The target is a Rhodobacterales protein of the polyketide cyclase / dehydrase and lipid transport family. Its site combines a helical surface, rich in aromatic and basic side chains, with largely hydrophobic loops.

Target sequence: MSRTLTFEHRYAADPDRVFALATDLDTLEAVTRPWVQIHHLPSGPVRPGQVIDVGLSLFSLLPVRPYTIRIEACDARARRMRSVEEGAGVRRLVHDLEVRSDGSGACLIDRVEVEAGWMTPLAALFARFIYRWRHHVRQRLLHEGVAS

The starting design is a 67-residue minibinder with two helices and an acidic tail: MSKNLKLFKKSYREFVKFLKKLAKKNPKPAKLFAKLIKKFPKLFDKAMKEVEDFDDDDDDDDYDDDD

Computed backbone of the complex, before any changes:
């Protein structure tokens, strides 16, 4: 029923910068463009207990659908964040994010558990390419100094 | 091209292949899936232009997300 995905991506950047970028709502839409457009997204760093209600427009073709992101934990000292998400055909998505020091840079680990009923295989394939896509956008944003 | 960029391109192709399969098996959503599939090459070309200049990952791992 559910599928679990794990991603491990390296960055030539300070681990605290990588964590700040990955947990800042100001960059969330940027790391999913052009595959997902996000409407009514608030700004700033995520906070523990935050409930974020947005509208998602998939591929600029599908109607806007409600989507909720619940931030269960965000600890900048440990560089860990956990969210539970639902909407747009996803019954439940649990996202665990951690950033570790890695030599002179950082290693970002995403663990994603997704359940969407009969659509779970499609949702997992979409998540796989989206989370791999996010890596490349984060490289560009770090090069441009967005989270400095 | 880095291993991570190759893995992303593979993941994109697998998603598109699955959508094409669903469109063949399910006539009710077939028009919508066909619109998405028709639009994807332009989206993909645009997306790749935005990240290719920053792709300098050196990743020798033989990584598989299906596990």

Every structure and binding outcome here is computed rather than measured. Residues belong to the binder unless marked as the target's.

## Trial 1

Would phenylalanine 40 to alanine help or hurt the interaction?

Result: Help greatly, by prediction, and this design becomes the incumbent. In helix 2, Ala40 only grazes target Phe59, where the ring used to rest. In helix 1, Tyr12 gains target Phe59 and Phe129 and Phe8 gains target Trp35. Some other contacts go, but removing bulk may let helix 1 settle better.

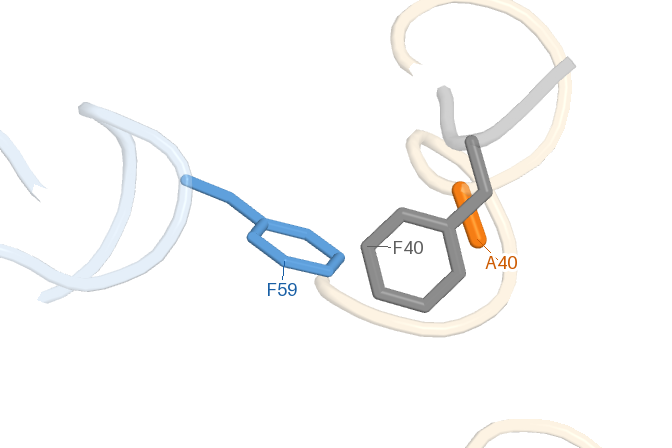
Phenylalanine 40 to alanine beside target Phe59, with the old side chain gray, the new one orange and target residues blue. Dashes in these pictures mark polar contacts in a single prediction; some don't hold up in repeat predictions, and the text doesn't count them.

## Trial 2

Does alanine 40 to leucine weaken or strengthen the incumbent's grip?

Result: Weakens it, as modelled. Leucine restores packing against target Phe59 but costs Tyr12 its contact there, suggesting that the two positions compete.

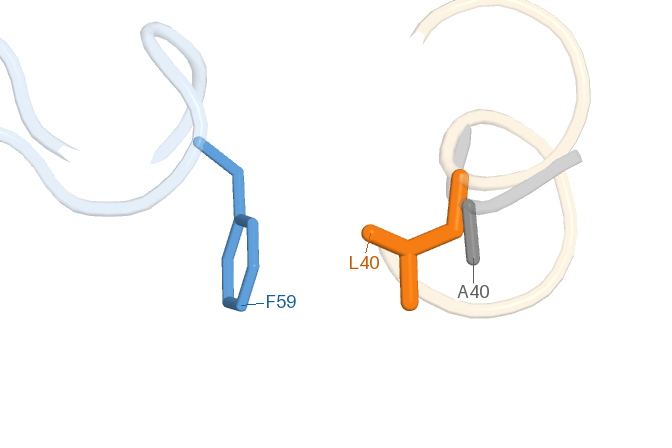
Alanine 40 to leucine beside target Phe59.

## Trial 3

Which way does affinity move with leucine 43 to glutamine and valine 51 to isoleucine?

Result: Sharply downward, in the prediction. Polar Gln43 keeps target Phe59 but loses target Pro34 and Trp35, while Ile51 loses target His136. Both thin the packing of helix 2, and either could be responsible.

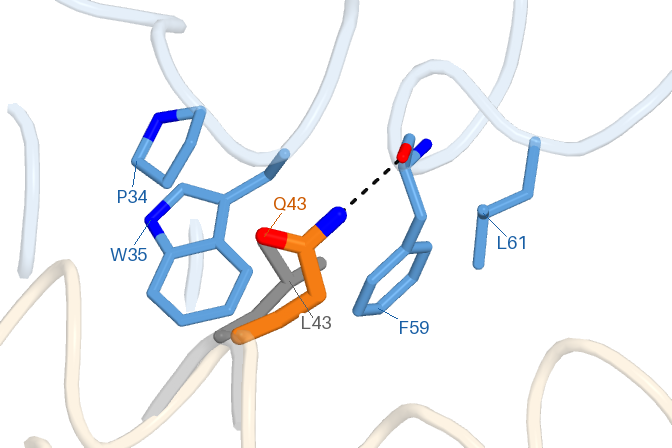
Leucine 43 to glutamine with target Pro34, Trp35, Phe59 and Leu61.

## Trial 4

Is binding gained or reduced with alanine 47 to isoleucine?

Result: Predicted binding is reduced. Isoleucine keeps target Trp35 and Trp133 and adds target Pro34, but distant Leu22, Asn26 and Leu32 lose contacts. The branched side chain may shift how the helices sit.

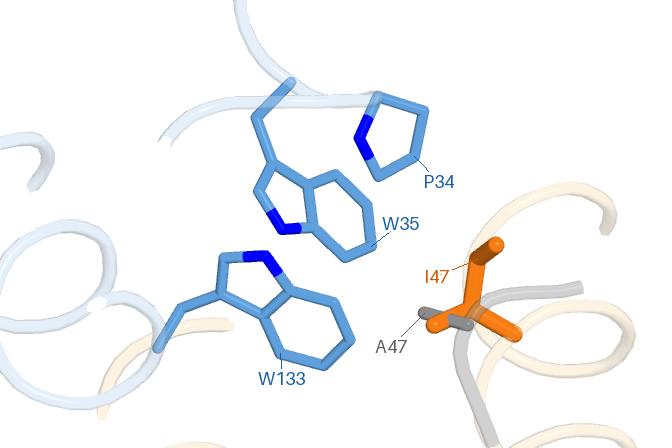
Alanine 47 to isoleucine with target Pro34, Trp35 and Trp133.

## Trial 5

Would phenylalanine 33 to tyrosine with leucine 43 to isoleucine help or hurt?

Result: Hurt badly, as computed. Tyr33 gives up target Met119 and Leu122, perhaps because its hydroxyl suits those greasy neighbours poorly. Ile43 retains leucine's partners, though its different shape could also contribute.

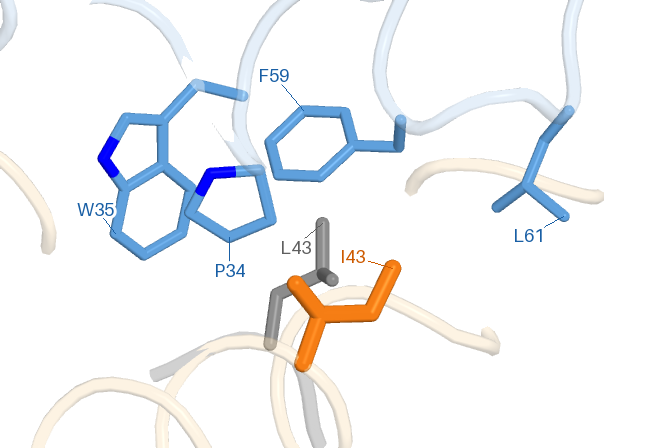
Leucine 43 to isoleucine with target Pro34, Trp35, Phe59 and Leu61.

## Trial 6

Do phenylalanine 54 to tyrosine and aspartate 60 to asparagine weaken or strengthen the grip?

Result: They strengthen the predicted grip, and both join the incumbent. The ring, in the loop after helix 2, keeps target Arg140 and trades target His136 and Gln139 for target His143, while Val51 gains target Val137. Tyrosine plausibly suits this polar edge, and Asn60 makes no lasting contact, but neither edit is tested alone.

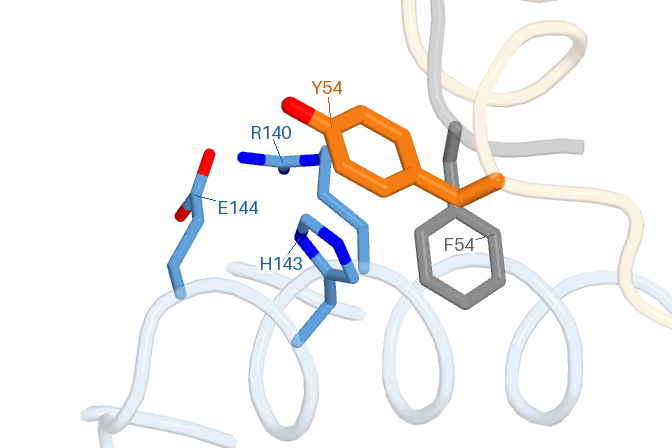
Phenylalanine 54 to tyrosine with target Arg140, His143 and Glu144, the old binder overlaid on the new pose.

## Trial 7

Where does affinity move with leucine 43 to aspartate and aspartate 64 to glutamate?

Result: Steeply downward, by prediction, and the binder cannot be reliably placed. Putting a charge where leucine met target Pro34, Trp35 and Phe59 seems the likelier cause, since Asp64 had no stable partner, but the edits are not separated.

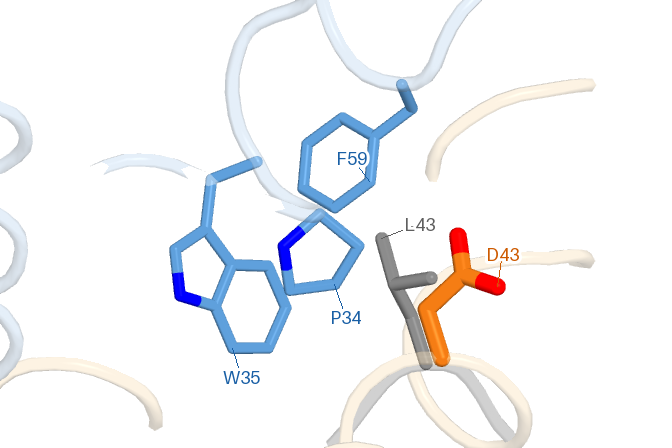
Leucine 43 to aspartate with target Pro34, Trp35 and Phe59.

## Trial 8

Is binding gained or reduced with valine 51 to asparagine?

Result: Reduced, as modelled. Asparagine keeps target Trp133 and hydrogen-bonds to target Arg140, but leaves target His136 and Val137. The new bond apparently cannot repay the lost nonpolar packing.

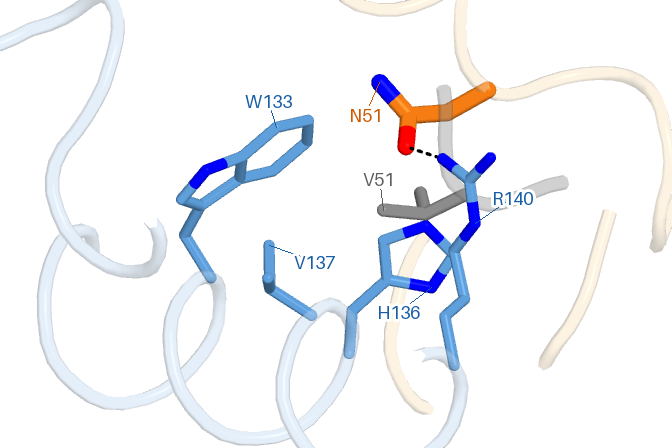
Valine 51 to asparagine with target Trp133, His136, Val137 and Arg140.

## Trial 9

Would asparagine 4 to aspartate with leucine 7 to methionine help or hurt?

Result: Hurt greatly, in the prediction. Early in helix 1, Asp4 swaps a backbone hydrogen bond with target His136 for a bond to target His135, and Met7 stays against target Arg132. Farther off, Lys39, Val51 and Tyr54 lose contacts. The local changes alone do not explain so large a drop.

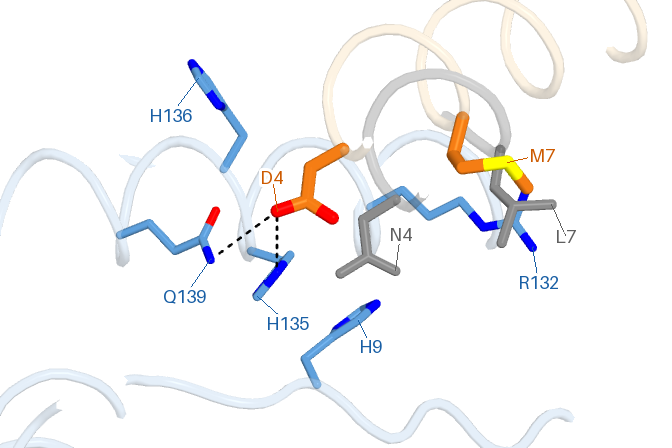
Asparagine 4 to aspartate and leucine 7 to methionine with target His9, Arg132, His135, His136 and Gln139.

## Trial 10

Does phenylalanine 15 to tyrosine weaken or strengthen the grip?

Result: Weakens it severely, as computed, leaving no trustworthy pose. Phe15, in helix 1, sits among target Leu122, Leu125, Phe126 and Phe129, where an added hydroxyl would probably be buried without a partner.

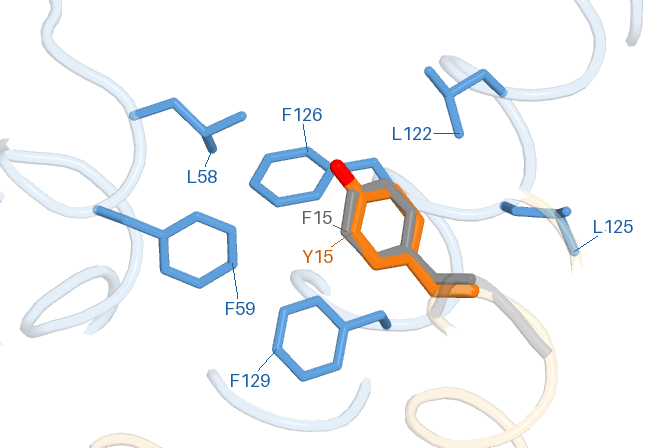
Phenylalanine 15 to tyrosine with target Leu58, Phe59, Leu122, Leu125, Phe126 and Phe129.

## Trial 11

Which way does affinity move with leucine 22 to tyrosine and valine 51 to threonine?

Result: Predicted affinity falls far. Tyr22 leaves target Leu122 for target Trp118 and Met119, hydrogen-bonding to the tryptophan's backbone. Thr51, valine-sized but polar, loses target Trp133 and Val137. That echoes the asparagine trial, although either edit may be at fault.

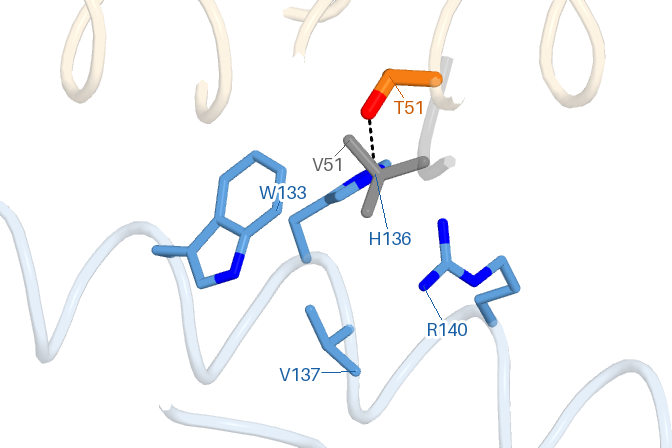
Valine 51 to threonine with target Trp133, His136, Val137 and Arg140.

## Trial 12

Is binding gained or reduced with alanine 40 to methionine?

Result: Greatly reduced, by prediction. Methionine lies against target Phe59, and Tyr12 loses that contact. Phenylalanine and leucine show the same pattern, so position 40 seems to serve best by leaving room.

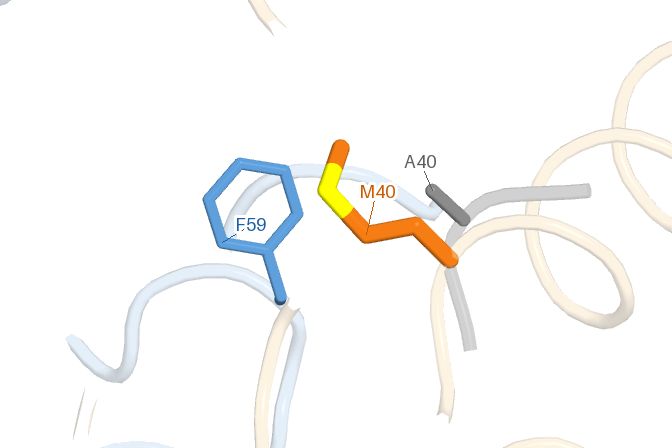
Alanine 40 to methionine beside target Phe59.

## Trial 13

Would aspartate 56 to proline help or hurt?

Result: Neither, really, as modelled, so the incumbent stays. In the tail, proline rests against target Gln139, which aspartate only brushed. Asn4 changes partners while Phe8 and Ala47 lose some packing, and the changes may simply cancel.

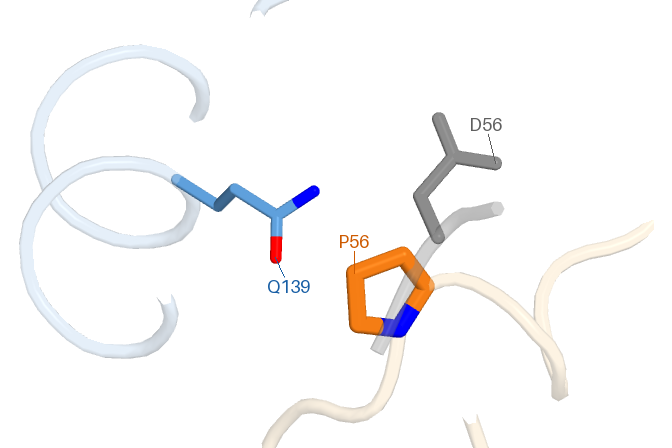
Aspartate 56 to proline beside target Gln139.

## Trial 14

Does phenylalanine 8 to asparagine weaken or strengthen the grip?

Result: Weakens it drastically, in the prediction, and the binder's placement becomes uncertain. Phe8 spans target Trp35, Phe129, Arg132 and Trp133, a largely aromatic pocket that a small polar amide is unlikely to fill.

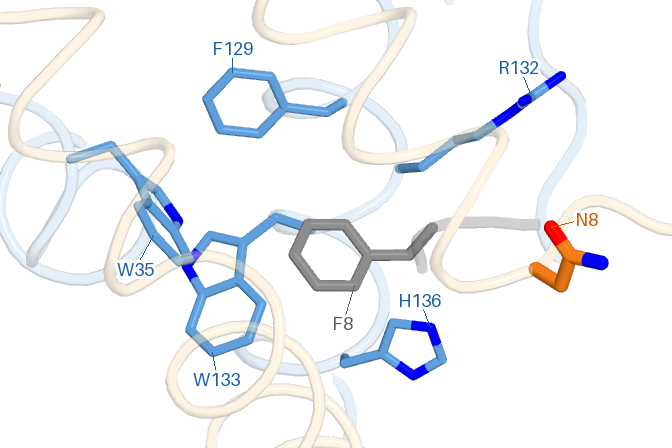
Phenylalanine 8 to asparagine, overlaid on the earlier pose, with target Trp35, Phe129, Arg132, Trp133 and His136.

## Trial 15

Where does affinity move with tyrosine 54 to leucine and aspartate 58 to leucine?

Result: Far downward, as computed. Leu54 keeps target Arg140 but loses target His143, and binder position 58 still has no regular partner. Asn4 and Glu50 also lose backbone hydrogen bonds. A ring may span this edge better, though the paired edit prevents certainty.

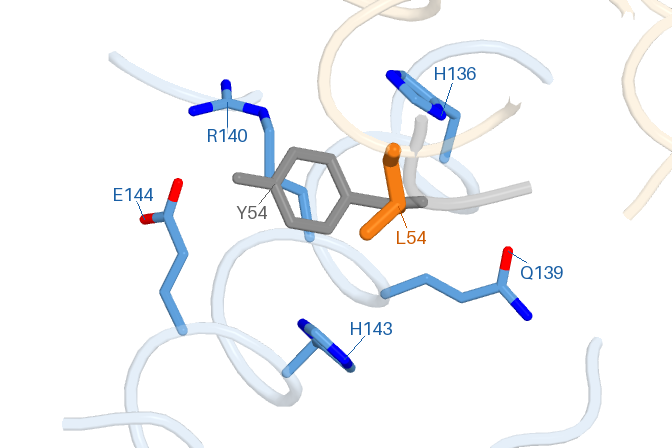
Tyrosine 54 to leucine with target His136, Gln139, Arg140, His143 and Glu144.

## Trial 16

Is binding gained or reduced with leucine 19 to arginine?

Result: Predicted binding is greatly reduced, and no dependable complex emerges. Leu19, in helix 1, meets target Leu122, a nonpolar surface that probably accommodates a long, charged side chain poorly.

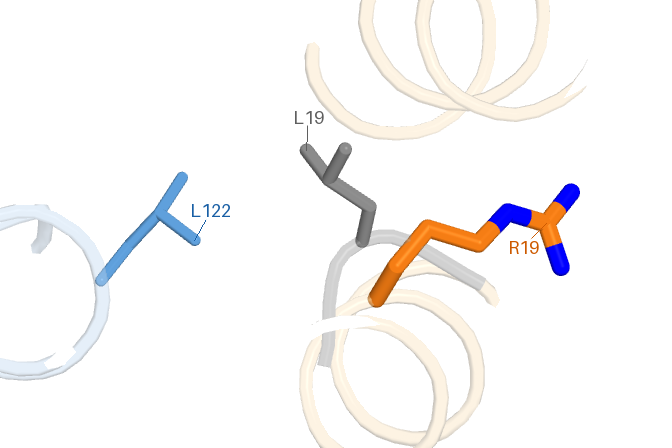
Leucine 19 to arginine beside target Leu122.

## Trial 17

Would serine 2 to histidine help or hurt?

Result: Hurt, by prediction. Just before helix 1, serine skims target His136, whereas histidine finds no lasting contact. Leu22 and Asn26 reach target Trp118 as Phe8, Glu50 and Val51 lose contacts, hinting at a shifted pose whose cause is unclear.

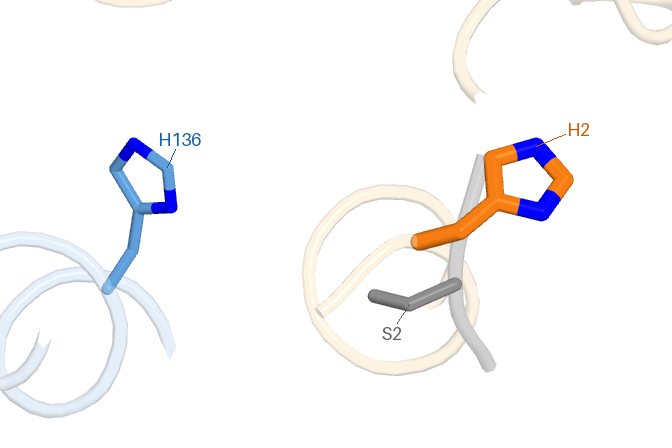
Serine 2 to histidine near target His136.

## Trial 18

Do tyrosine 12 to valine and aspartate 56 to leucine weaken or strengthen the grip?

Result: They greatly weaken the modelled grip, leaving the pose unresolved. Valine is probably too short to bridge target Trp35, Phe59 and Phe129 as Tyr12 does. Asp56 hardly meets target Gln139, and proline is tolerated there, which points toward position 12 without proving it.

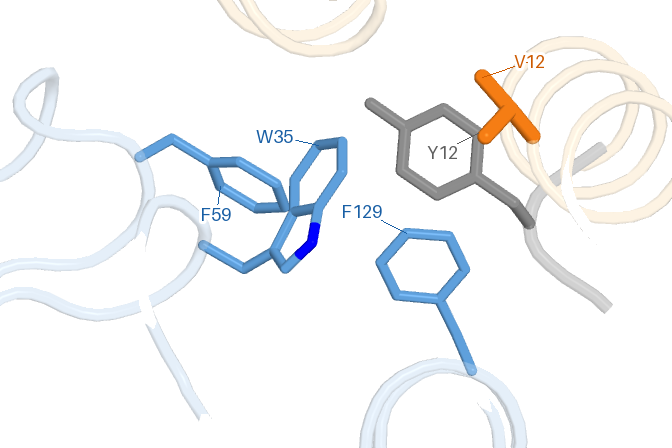
Tyrosine 12 to valine with target Trp35, Phe59 and Phe129.

## Trial 19

Which way does affinity move with phenylalanine 8 to leucine?

Result: Sharply downward, as predicted. Leucine keeps target Phe129, Arg132 and Trp133 but misses target Trp35, and Tyr12 and Phe15 lose aromatic partners too. Hydrophobicity alone seems insufficient here, and the ring may also help seat its neighbours.

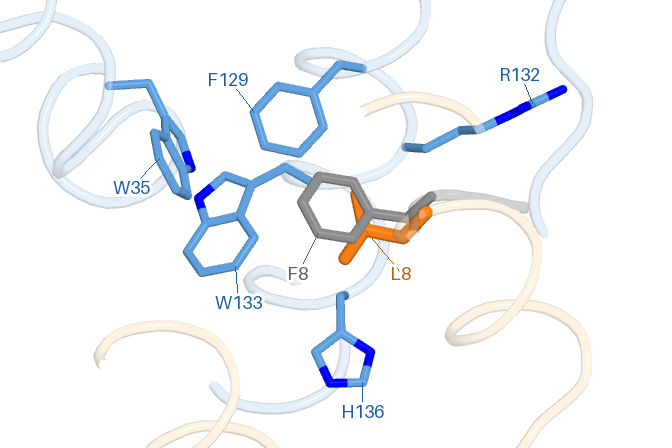
Phenylalanine 8 to leucine with target Trp35, Phe129, Arg132, Trp133 and His136.

## What does this target want from a binder?

The best design comes from trial 6 and is predicted to bind far better than the start. It carries phenylalanine 40 to alanine, phenylalanine 54 to tyrosine and aspartate 60 to asparagine.

Final sequence: MSKNLKLFKKSYREFVKFLKKLAKKNPKPAKLFAKLIKKAPKLFDKAMKEVEDYDDDDDNDDYDDDD

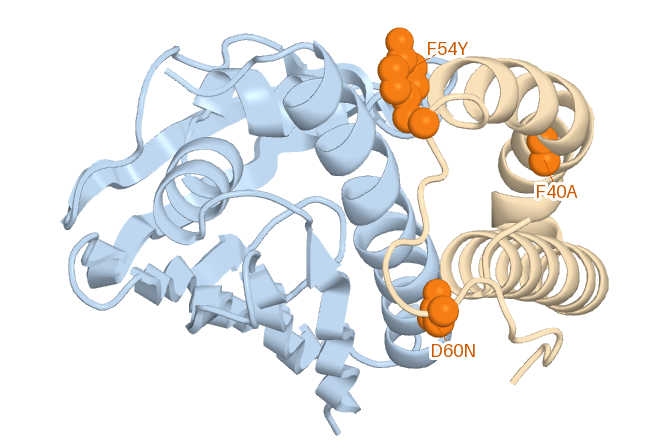
The final complex, with the target pale blue, the binder pale orange and side chains that differ from the start as orange spheres.

The predictions favor an aromatic face on helix 1: phenylalanine at 8 and 15 and probably a ring at 12, together covering the target's hydrophobic patch around Trp35, Phe59 and Phe129. Nonpolar Leu19 extends that face over target Leu122.

On helix 2, they favor small alanines at 40 and 47 and valine at 51. Leucine at 43 and tyrosine at 54, the latter against target Arg140 and His143, also look preferable, though that evidence comes from paired edits.

They disfavor bulk at 40 and 47, loss of the ring at 8, and polar or charged groups in the hydrophobic interface, even a single hydroxyl at 15. A new contact or hydrogen bond at the edited position is no assurance of better predicted binding, especially when packing elsewhere is lost.